The target is the barrier-to-autointegration factor-like protein of Cololabis saira.

Target sequence: MADDTKKHRAFVAELMWSKPVTALPGIGEKKLGKNLRTQGFTRASAVLGHFVQMGRDPEKFKKWLKDDIRAKIHQADLCTRALVEWCDAFL

Starting nanobody, numbered sequentially along the chain: QVQLQESGGGLVQAGGSLRLSCAASGRTSNIYVYGWFRQAPGKEREFVAAVDTVGGRTYNADSVKGRFTISRDNAKNTVSLQMNSLKPEDTAVYYCAAARSLRIEEEYYAYWGQGTQVTVSS

Backbone model:
């Protein structure tokens, strides 16, 4: 619980560089990280690129996370919020 | 780009209830916060409540906590403010506002409605 909040703050505080997808809030190594890599997303920046390609639309992006990556609602919310906030800070 | 139109204001007795609505149109897909602000005569505009569009997290000013409830209907692009246990000090023009960031502070809202009057009589 505290780690999820700390993870969020760490993610949005700096540029992504080459961070893995598991740096994204809501994305763990064993399920969603693996699913993302299977879909060709190895770095957090690639997931960001996908979010931007979708017009930075949280509804479209959350639907993709839930349907294609098999995220639960809470996981999709955490990831999407982090990307929205990162974009606000750096784009 | 984004137009906001408030409705539901009016005259109500103290202790009563009102429900304000805000219809959003235009390029709303990357609006991340909808908020309600109010301004009483001779006073600065103040924050009332906000809801984000990512997870539906809500925020309330202390003065309305427990009495006002903000909600959003994604399908209709509407935001509502249910106002219960109204007091004369709630009398104000209420404004709907929208932001393209997850910040809820007044300076981040780029789009504002024209306001709706709420008057609470004794």
């Amino acid at each position: 619980m505290a780690d999820d909040t700390k993870k969020h703050r760490a993610f949005v505080a700096e540029l992504m560089w080459s961070k893995p997808v598991t740096a994204l809030p809501g994305i763990g190594e064993k399920k969603l990280g693996k699913n993302l890599r299977t879909q060709g997303f190895t770095r957090a920046s690639a997931v960001l690129g996908h979010f931007v390609q979708m017009g930075r639309d949280p509804e479209k992006f959350k639907k993709w996370l839930k349907d294609d990556i098999r995220a639960k609602i809470h996981q999709a919310d955490l990831c999407t919020r982090a990307l929205v906030e990162w974009c606000d800070a750096f784009l | 780009q984004v137009q906001l139109q408030e409705s539901g204001g009016g005259l109500v007795q103290a202790g009563g209830s009102l429900r304000l609505s805000c219809a959003a149109s235009g390029r709303t897909s990357n609006i991340y916060v909808y908020g309600w602000f109010r301004q009483a005569p001779g006073k600065e505009r103040e924050f009332v409540a906000a809801v984000d569009t990512v997870g539906g997290r809500t925020y309330n000013a202390d003065s309305v906590k427990g009495r006002f409830t903000i909600s959003r209907d994604n399908a209709k692009n509407t935001v509502s403010l249910q106002m219960n246990s109204l007091k004369p000090e709630d009398t104000a023009v209420y404004y709907c506002a929208a932001a393209r960031s997850l910040r809820i502070e007044e300076e981040y809202y780029a789009y504002w409605g024209q306001g709706t009057q709420v008057t609470v009589s004794s």

Every structure and outcome here comes from computed predictions of the interface, not from measurement.

The S29R variant is predicted to leave the nanobody less able to bind the target. In the starting design, S29 of CDR1 rests against the target's D57. Arginine might be expected to pair with that aspartate, yet no reliable binding arrangement emerges, perhaps because the side chain is too long for so close a contact. The starting sequence remains the working design.

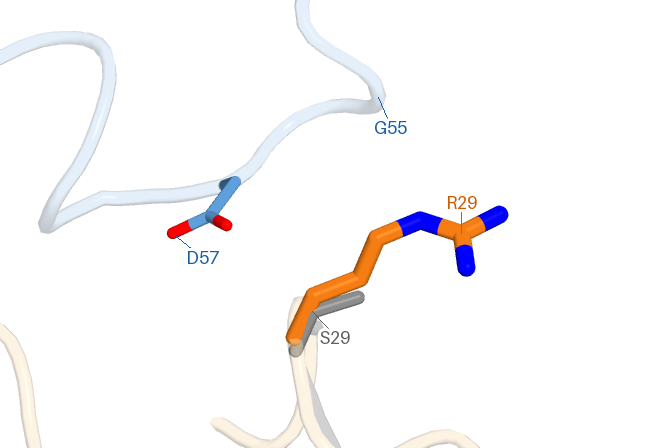
S29R near the target's G55 and D57, with the old side chain gray, the new one orange and target residues blue. Throughout, dashed lines are the polar contacts of just the one model drawn; the discussion ignores those that don't recur across predictions.

Introducing G55S and Y108R together is expected to lower binding. The binder's G55, in CDR2, only grazes the target's D77 and R81, while Y108, in CDR3, makes no lasting contact. The variant cannot be placed on the target with confidence, and these sparse contacts do not explain why. The pair is set aside.

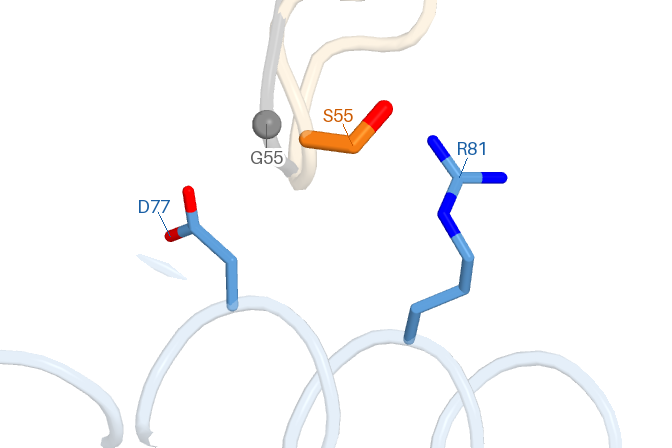
G55S laid onto the earlier design's pose, beside the target's D77 and R81.

If T53A and S101L are introduced, predicted binding weakens sharply. T53 in CDR2 brushes the target's P58, E59 and K62, and S101 in CDR3 lies just within reach of the target's D88. Both replacements remove a hydroxyl, and leucine brings a nonpolar group toward a carboxylate. Either could account for the lack of a settled complex, and neither is kept.

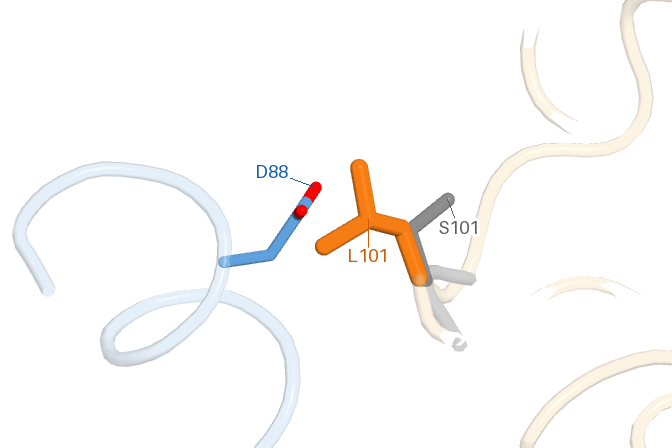
S101L laid onto the earlier design's pose, near the target's D88.

Y32F with R57K presumably makes the binder far inferior to the working design. Y32 in CDR1 hydrogen-bonds to the backbone of the target's R56 and lies against its P58 and V84. Phenylalanine retains the ring but lacks the hydroxyl. In CDR2, the binder's R57 sits near the target's R81, and lysine preserves that meeting of like charges. The lost hydroxyl is a plausible reason why no dependable complex forms, although the pairing leaves this open. Both are dropped.

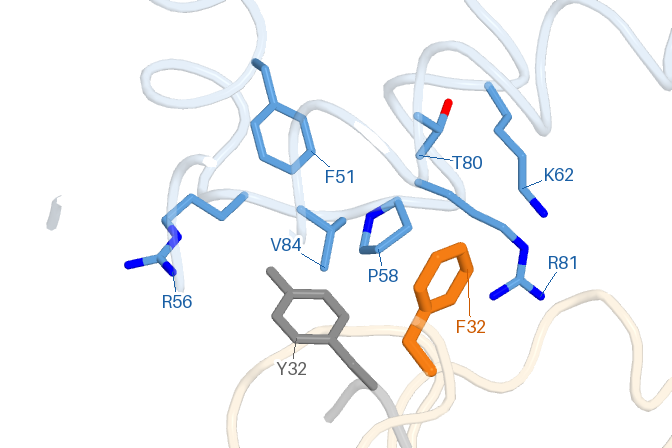
Y32F with the target's F51, R56, P58, K62, T80, R81 and V84.

With Y32K and D52N included, the binder is expected to underperform the working design by a wide margin. Lysine puts a flexible, charged chain where the ring met the target's nonpolar P58 and V84. Asparagine removes the charge with which D52, in CDR2, forms a salt bridge to the target's R81. With two interactions disturbed at once, the variant finds no clear placement and is discarded.

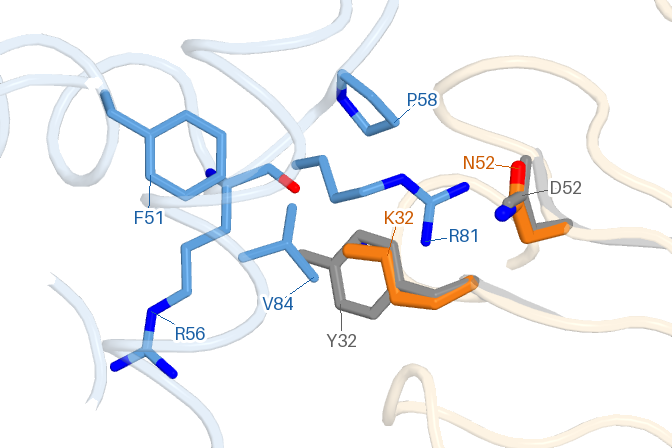
Y32K and D52N laid onto the earlier design's pose, with the target's F51, R56, P58, R81 and V84.

Within the binder, the V33T change leaves predicted affinity about the same. Neither valine nor the similarly shaped threonine at this CDR1 position touches the target consistently. Elsewhere, the binder's S101 gains a hydrogen bond to the target's D88, but no clear advantage follows, and the working design keeps V33.

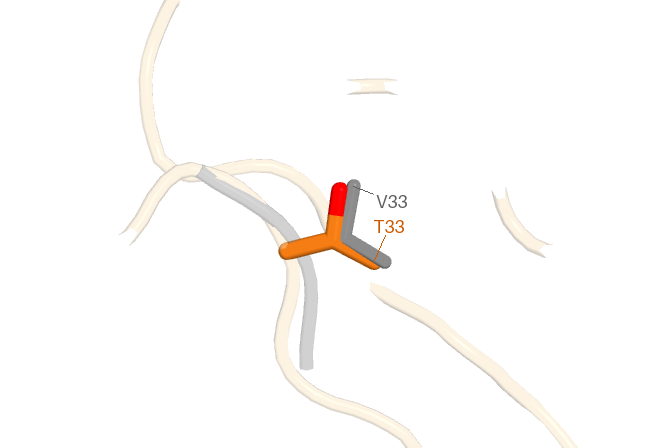
V33T, with no target residue close enough to be drawn.

The G55D variant is predicted to leave the binder much less able to bind. Aspartate could in principle pair with the target's R81, but it also brings negative charge toward the target's D77. Repulsion or crowding where glycine took up almost no room may explain why the model cannot settle on a complex. Glycine stays.

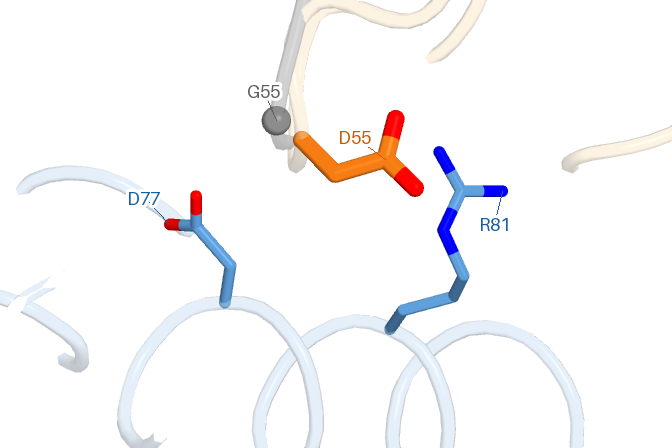
G55D laid onto the earlier design's pose, near the target's D77 and R81.

Introducing L102R greatly lowers computed binding. L102 in CDR3 makes a hydrophobic contact with the target's V84. Arginine would place a charge against that nonpolar side chain, which probably explains the loss of a well-defined interface. Leucine is retained.

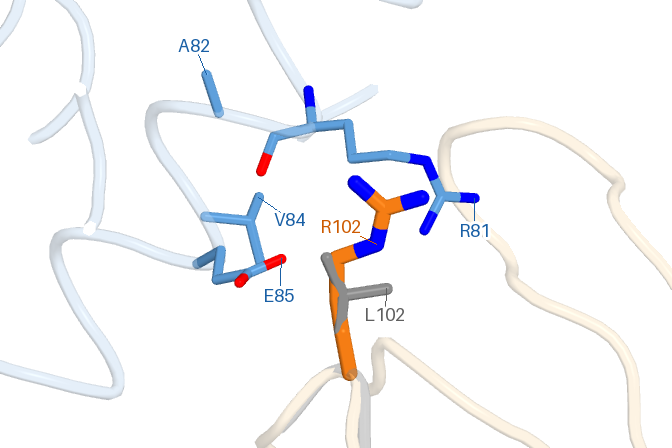
L102R laid onto the earlier design's pose, with the target's R81, A82, V84 and E85.

If G55R is introduced, binding is expected to weaken severely. The mismatch mirrors that of aspartate, since arginine complements the target's D77 but repels its R81. Again no convincing complex appears, and the replacement is rejected. Poor results with both charges suggest that this spot has little tolerance for charge, bulk or both.

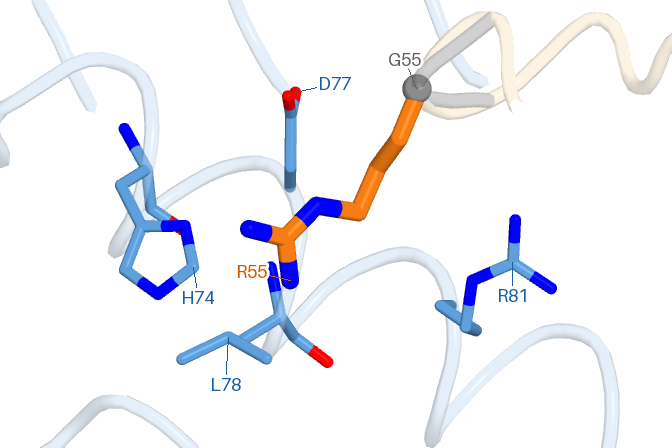
G55R laid onto the earlier design's pose, with the target's H74, D77, L78 and R81.

T53L with R57Q presumably makes the binder inferior to the working design. Glutamine removes the positive charge near the target's R81, which looks helpful, while leucine enlarges a residue that only skimmed the target's P58, E59 and K62. The resulting complex is uncertain. Any relief of repulsion may be outweighed by the loss of threonine or of another role for arginine, and neither replacement is adopted.

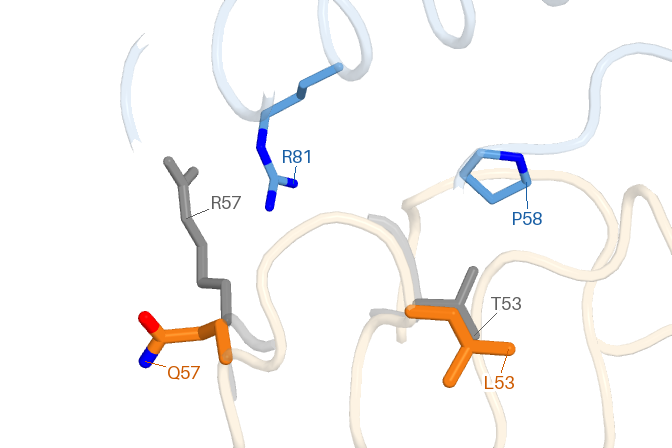
T53L and R57Q, with the target's P58 and R81.

With S29L and D52N included, the binder is predicted to fall far behind the working design. Leucine sets a larger, nonpolar group against the target's D57, and asparagine again gives up the salt bridge to the target's R81. The variant has no trustworthy placement and is dropped. Both variants carrying D52N fare badly, which suggests that the charge matters, though each has a second replacement that could be responsible.

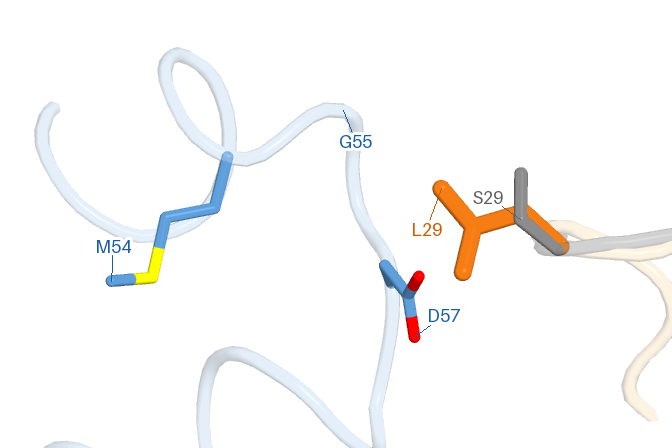
S29L laid onto the earlier design's pose, with the target's M54, G55 and D57.

Together, the N30Q and Y108R changes increase the binder's predicted affinity. N30 in CDR1 had only fleeting contact with the target's G55 and R56. Glutamine, one methylene longer, hydrogen-bonds to the backbone of that glycine and lies against the arginine. R108 just reaches the target's D88, where tyrosine had no regular partner, and the binder's S101 gains a hydrogen bond to the same aspartate. Glutamine's extra reach is an attractive explanation, but the credit belongs to the pair. This variant becomes the working design.

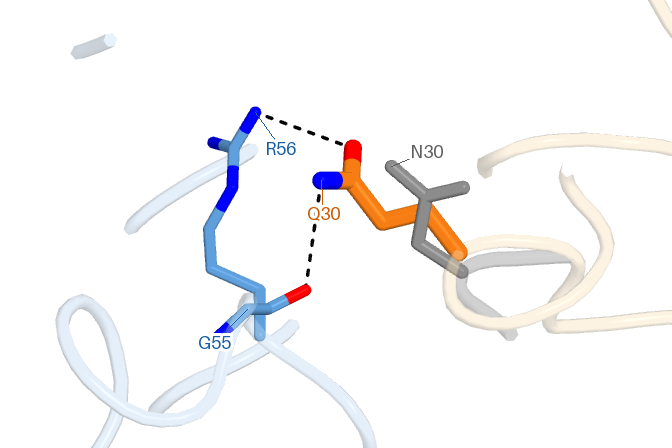
N30Q beside the target's G55 and R56.

The variant with S101Y and R108N is expected to be far less able to bind. Both positions face the target's D88. Tyrosine replaces a small hydrogen-bonding side chain with one that is probably too large to make the same bond, and asparagine withdraws the nearby positive charge. No secure complex is predicted, so S101 and R108 stay.

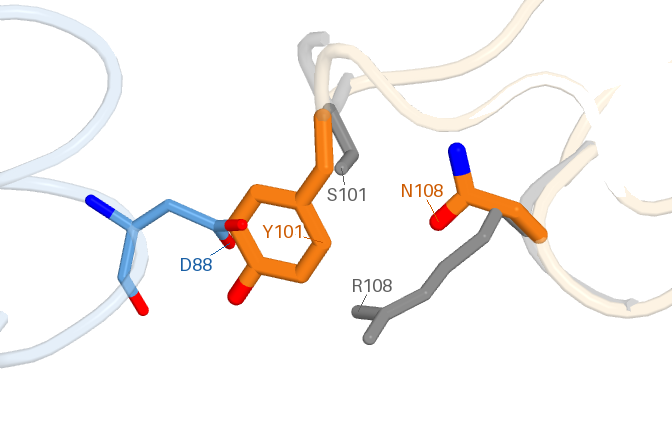
S101Y and R108N laid onto the earlier design's pose, near the target's D88.

Introducing Y32L lowers predicted binding drastically. Leucine is hydrophobic, but it can neither hydrogen-bond to the backbone of the target's R56 through its side chain nor offer a flat ring to the target's P58 and V84. The binder loses its defined position. Because this replacement stands alone, it points directly to the importance of tyrosine, which is kept.

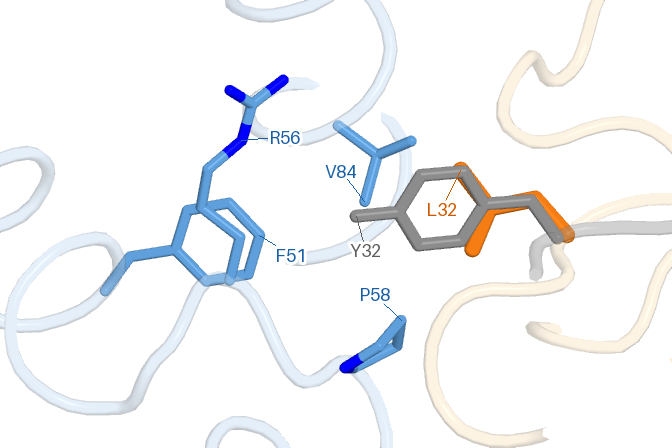
Y32L with the target's F51, R56, P58 and V84.

If V33T is introduced into the working design that now carries Q30 and R108, predicted binding improves. Position 33 still has no regular contact with the target, but the binder's V54 gains one with the target's D77. The effect is presumably indirect, perhaps a small adjustment of the loops. A replacement that was neutral earlier thus helps in a new background, and T33 is carried forward.

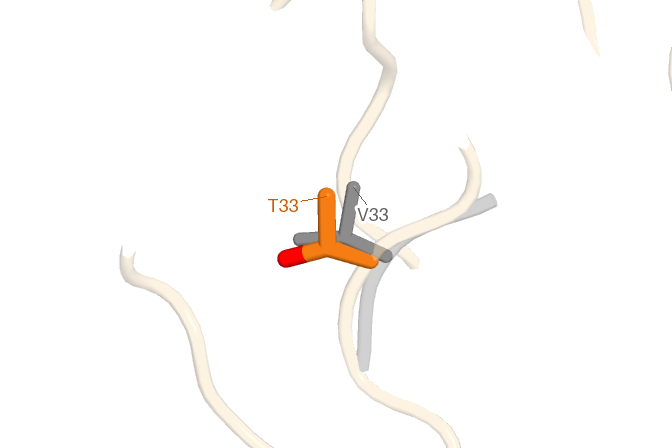
V33T, with no target residue near enough to be shown.

Y32R with Y59D presumably leaves the binder greatly inferior to the working design. Aspartate at the binder's position 59, in CDR2, might attract the target's R81, which tyrosine only brushed. Arginine at position 32, however, replaces the ring beside the target's P58 and V84 and brings like charge toward its R56. The absence of a reliable complex fits the other replacements of Y32, so little can be concluded about Y59D. Both are set aside.

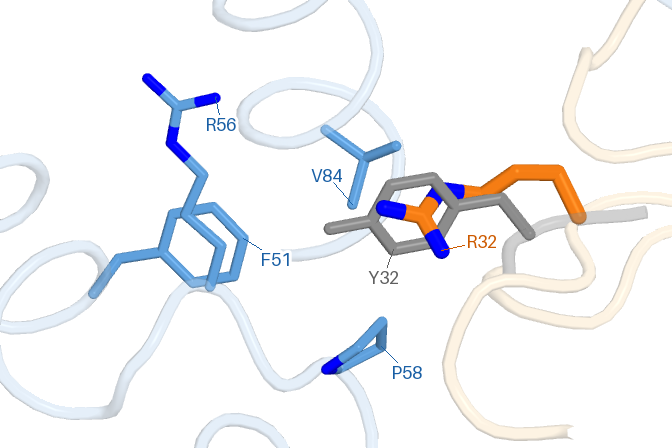
Y32R with the target's F51, R56, P58 and V84.

With S29T and G55S included, the binder is predicted to outbind the working design. Threonine preserves the contact with the target's D57 while staying small and polar, unlike arginine or leucine. The binder's S55 now rests against the target's D77, as V54 gives up that contact. Serine may fit because it is compact and uncharged. G55S was earlier part of a weaker variant, so its value may depend on the surrounding sequence, or S29T may supply the gain. Both are kept.

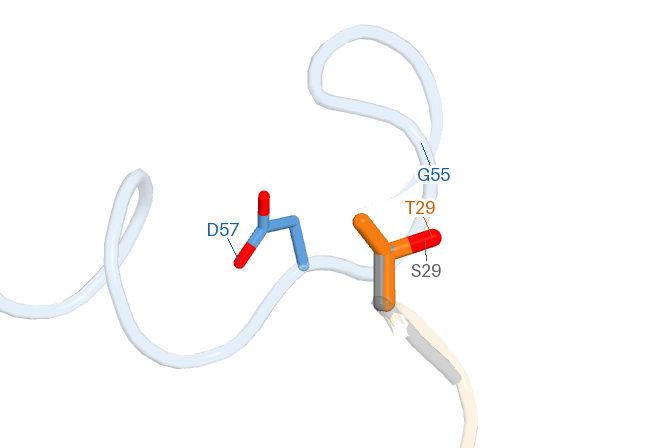
S29T near the target's G55 and D57.

This variant is the best design overall, carrying S29T, N30Q, V33T, G55S and Y108R. It is predicted to bind far better than the starting nanobody, although confidence in its interface is only moderate.

Final sequence: QVQLQESGGGLVQAGGSLRLSCAASGRTTQIYTYGWFRQAPGKEREFVAAVDTVSGRTYNADSVKGRFTISRDNAKNTVSLQMNSLKPEDTAVYYCAAARSLRIEEERYAYWGQGTQVTVSS

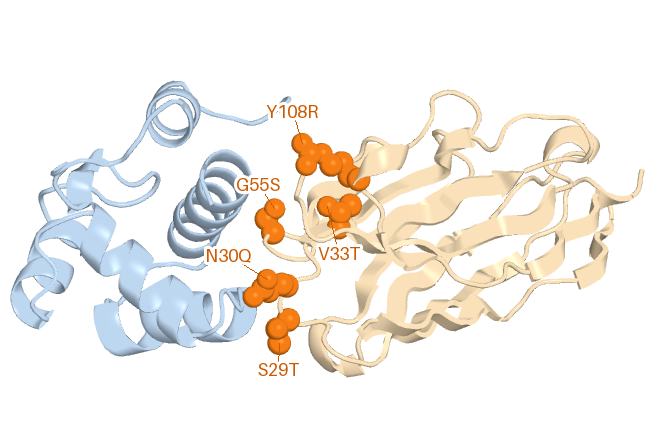
The whole final complex, with the target pale blue, the binder pale orange and the side chains that differ from the start as orange spheres.

Against this target, the predictions favor a tyrosine at binder position 32, with its ring on the target's P58 and V84 and a hydrogen bond to the backbone of the target's R56. The binder's V54 and L102 extend the packing across the target's P58, T80, R81 and V84, and the backbone of V54 hydrogen-bonds to the target's K62. Along the target loop from G55 to D57, the preferred binder residues are a small polar one at position 29 and glutamine at 30. Threonine at 33 seems to help indirectly.

Around this core, the favored design matches the target's charges. The binder's D52 pairs with the target's R81, while its S101 and R108 meet the target's D88 with a hydrogen bond and a salt bridge. The binder's R57 forms salt bridges with the target's D3 and D4 in the final model, despite remaining near R81. The predictions argue against replacing the binder's Y32 or putting charge at its positions 55 and 102. Less firmly, they discourage bulky side chains at 29 and 101, neutralizing D52 and replacing T53.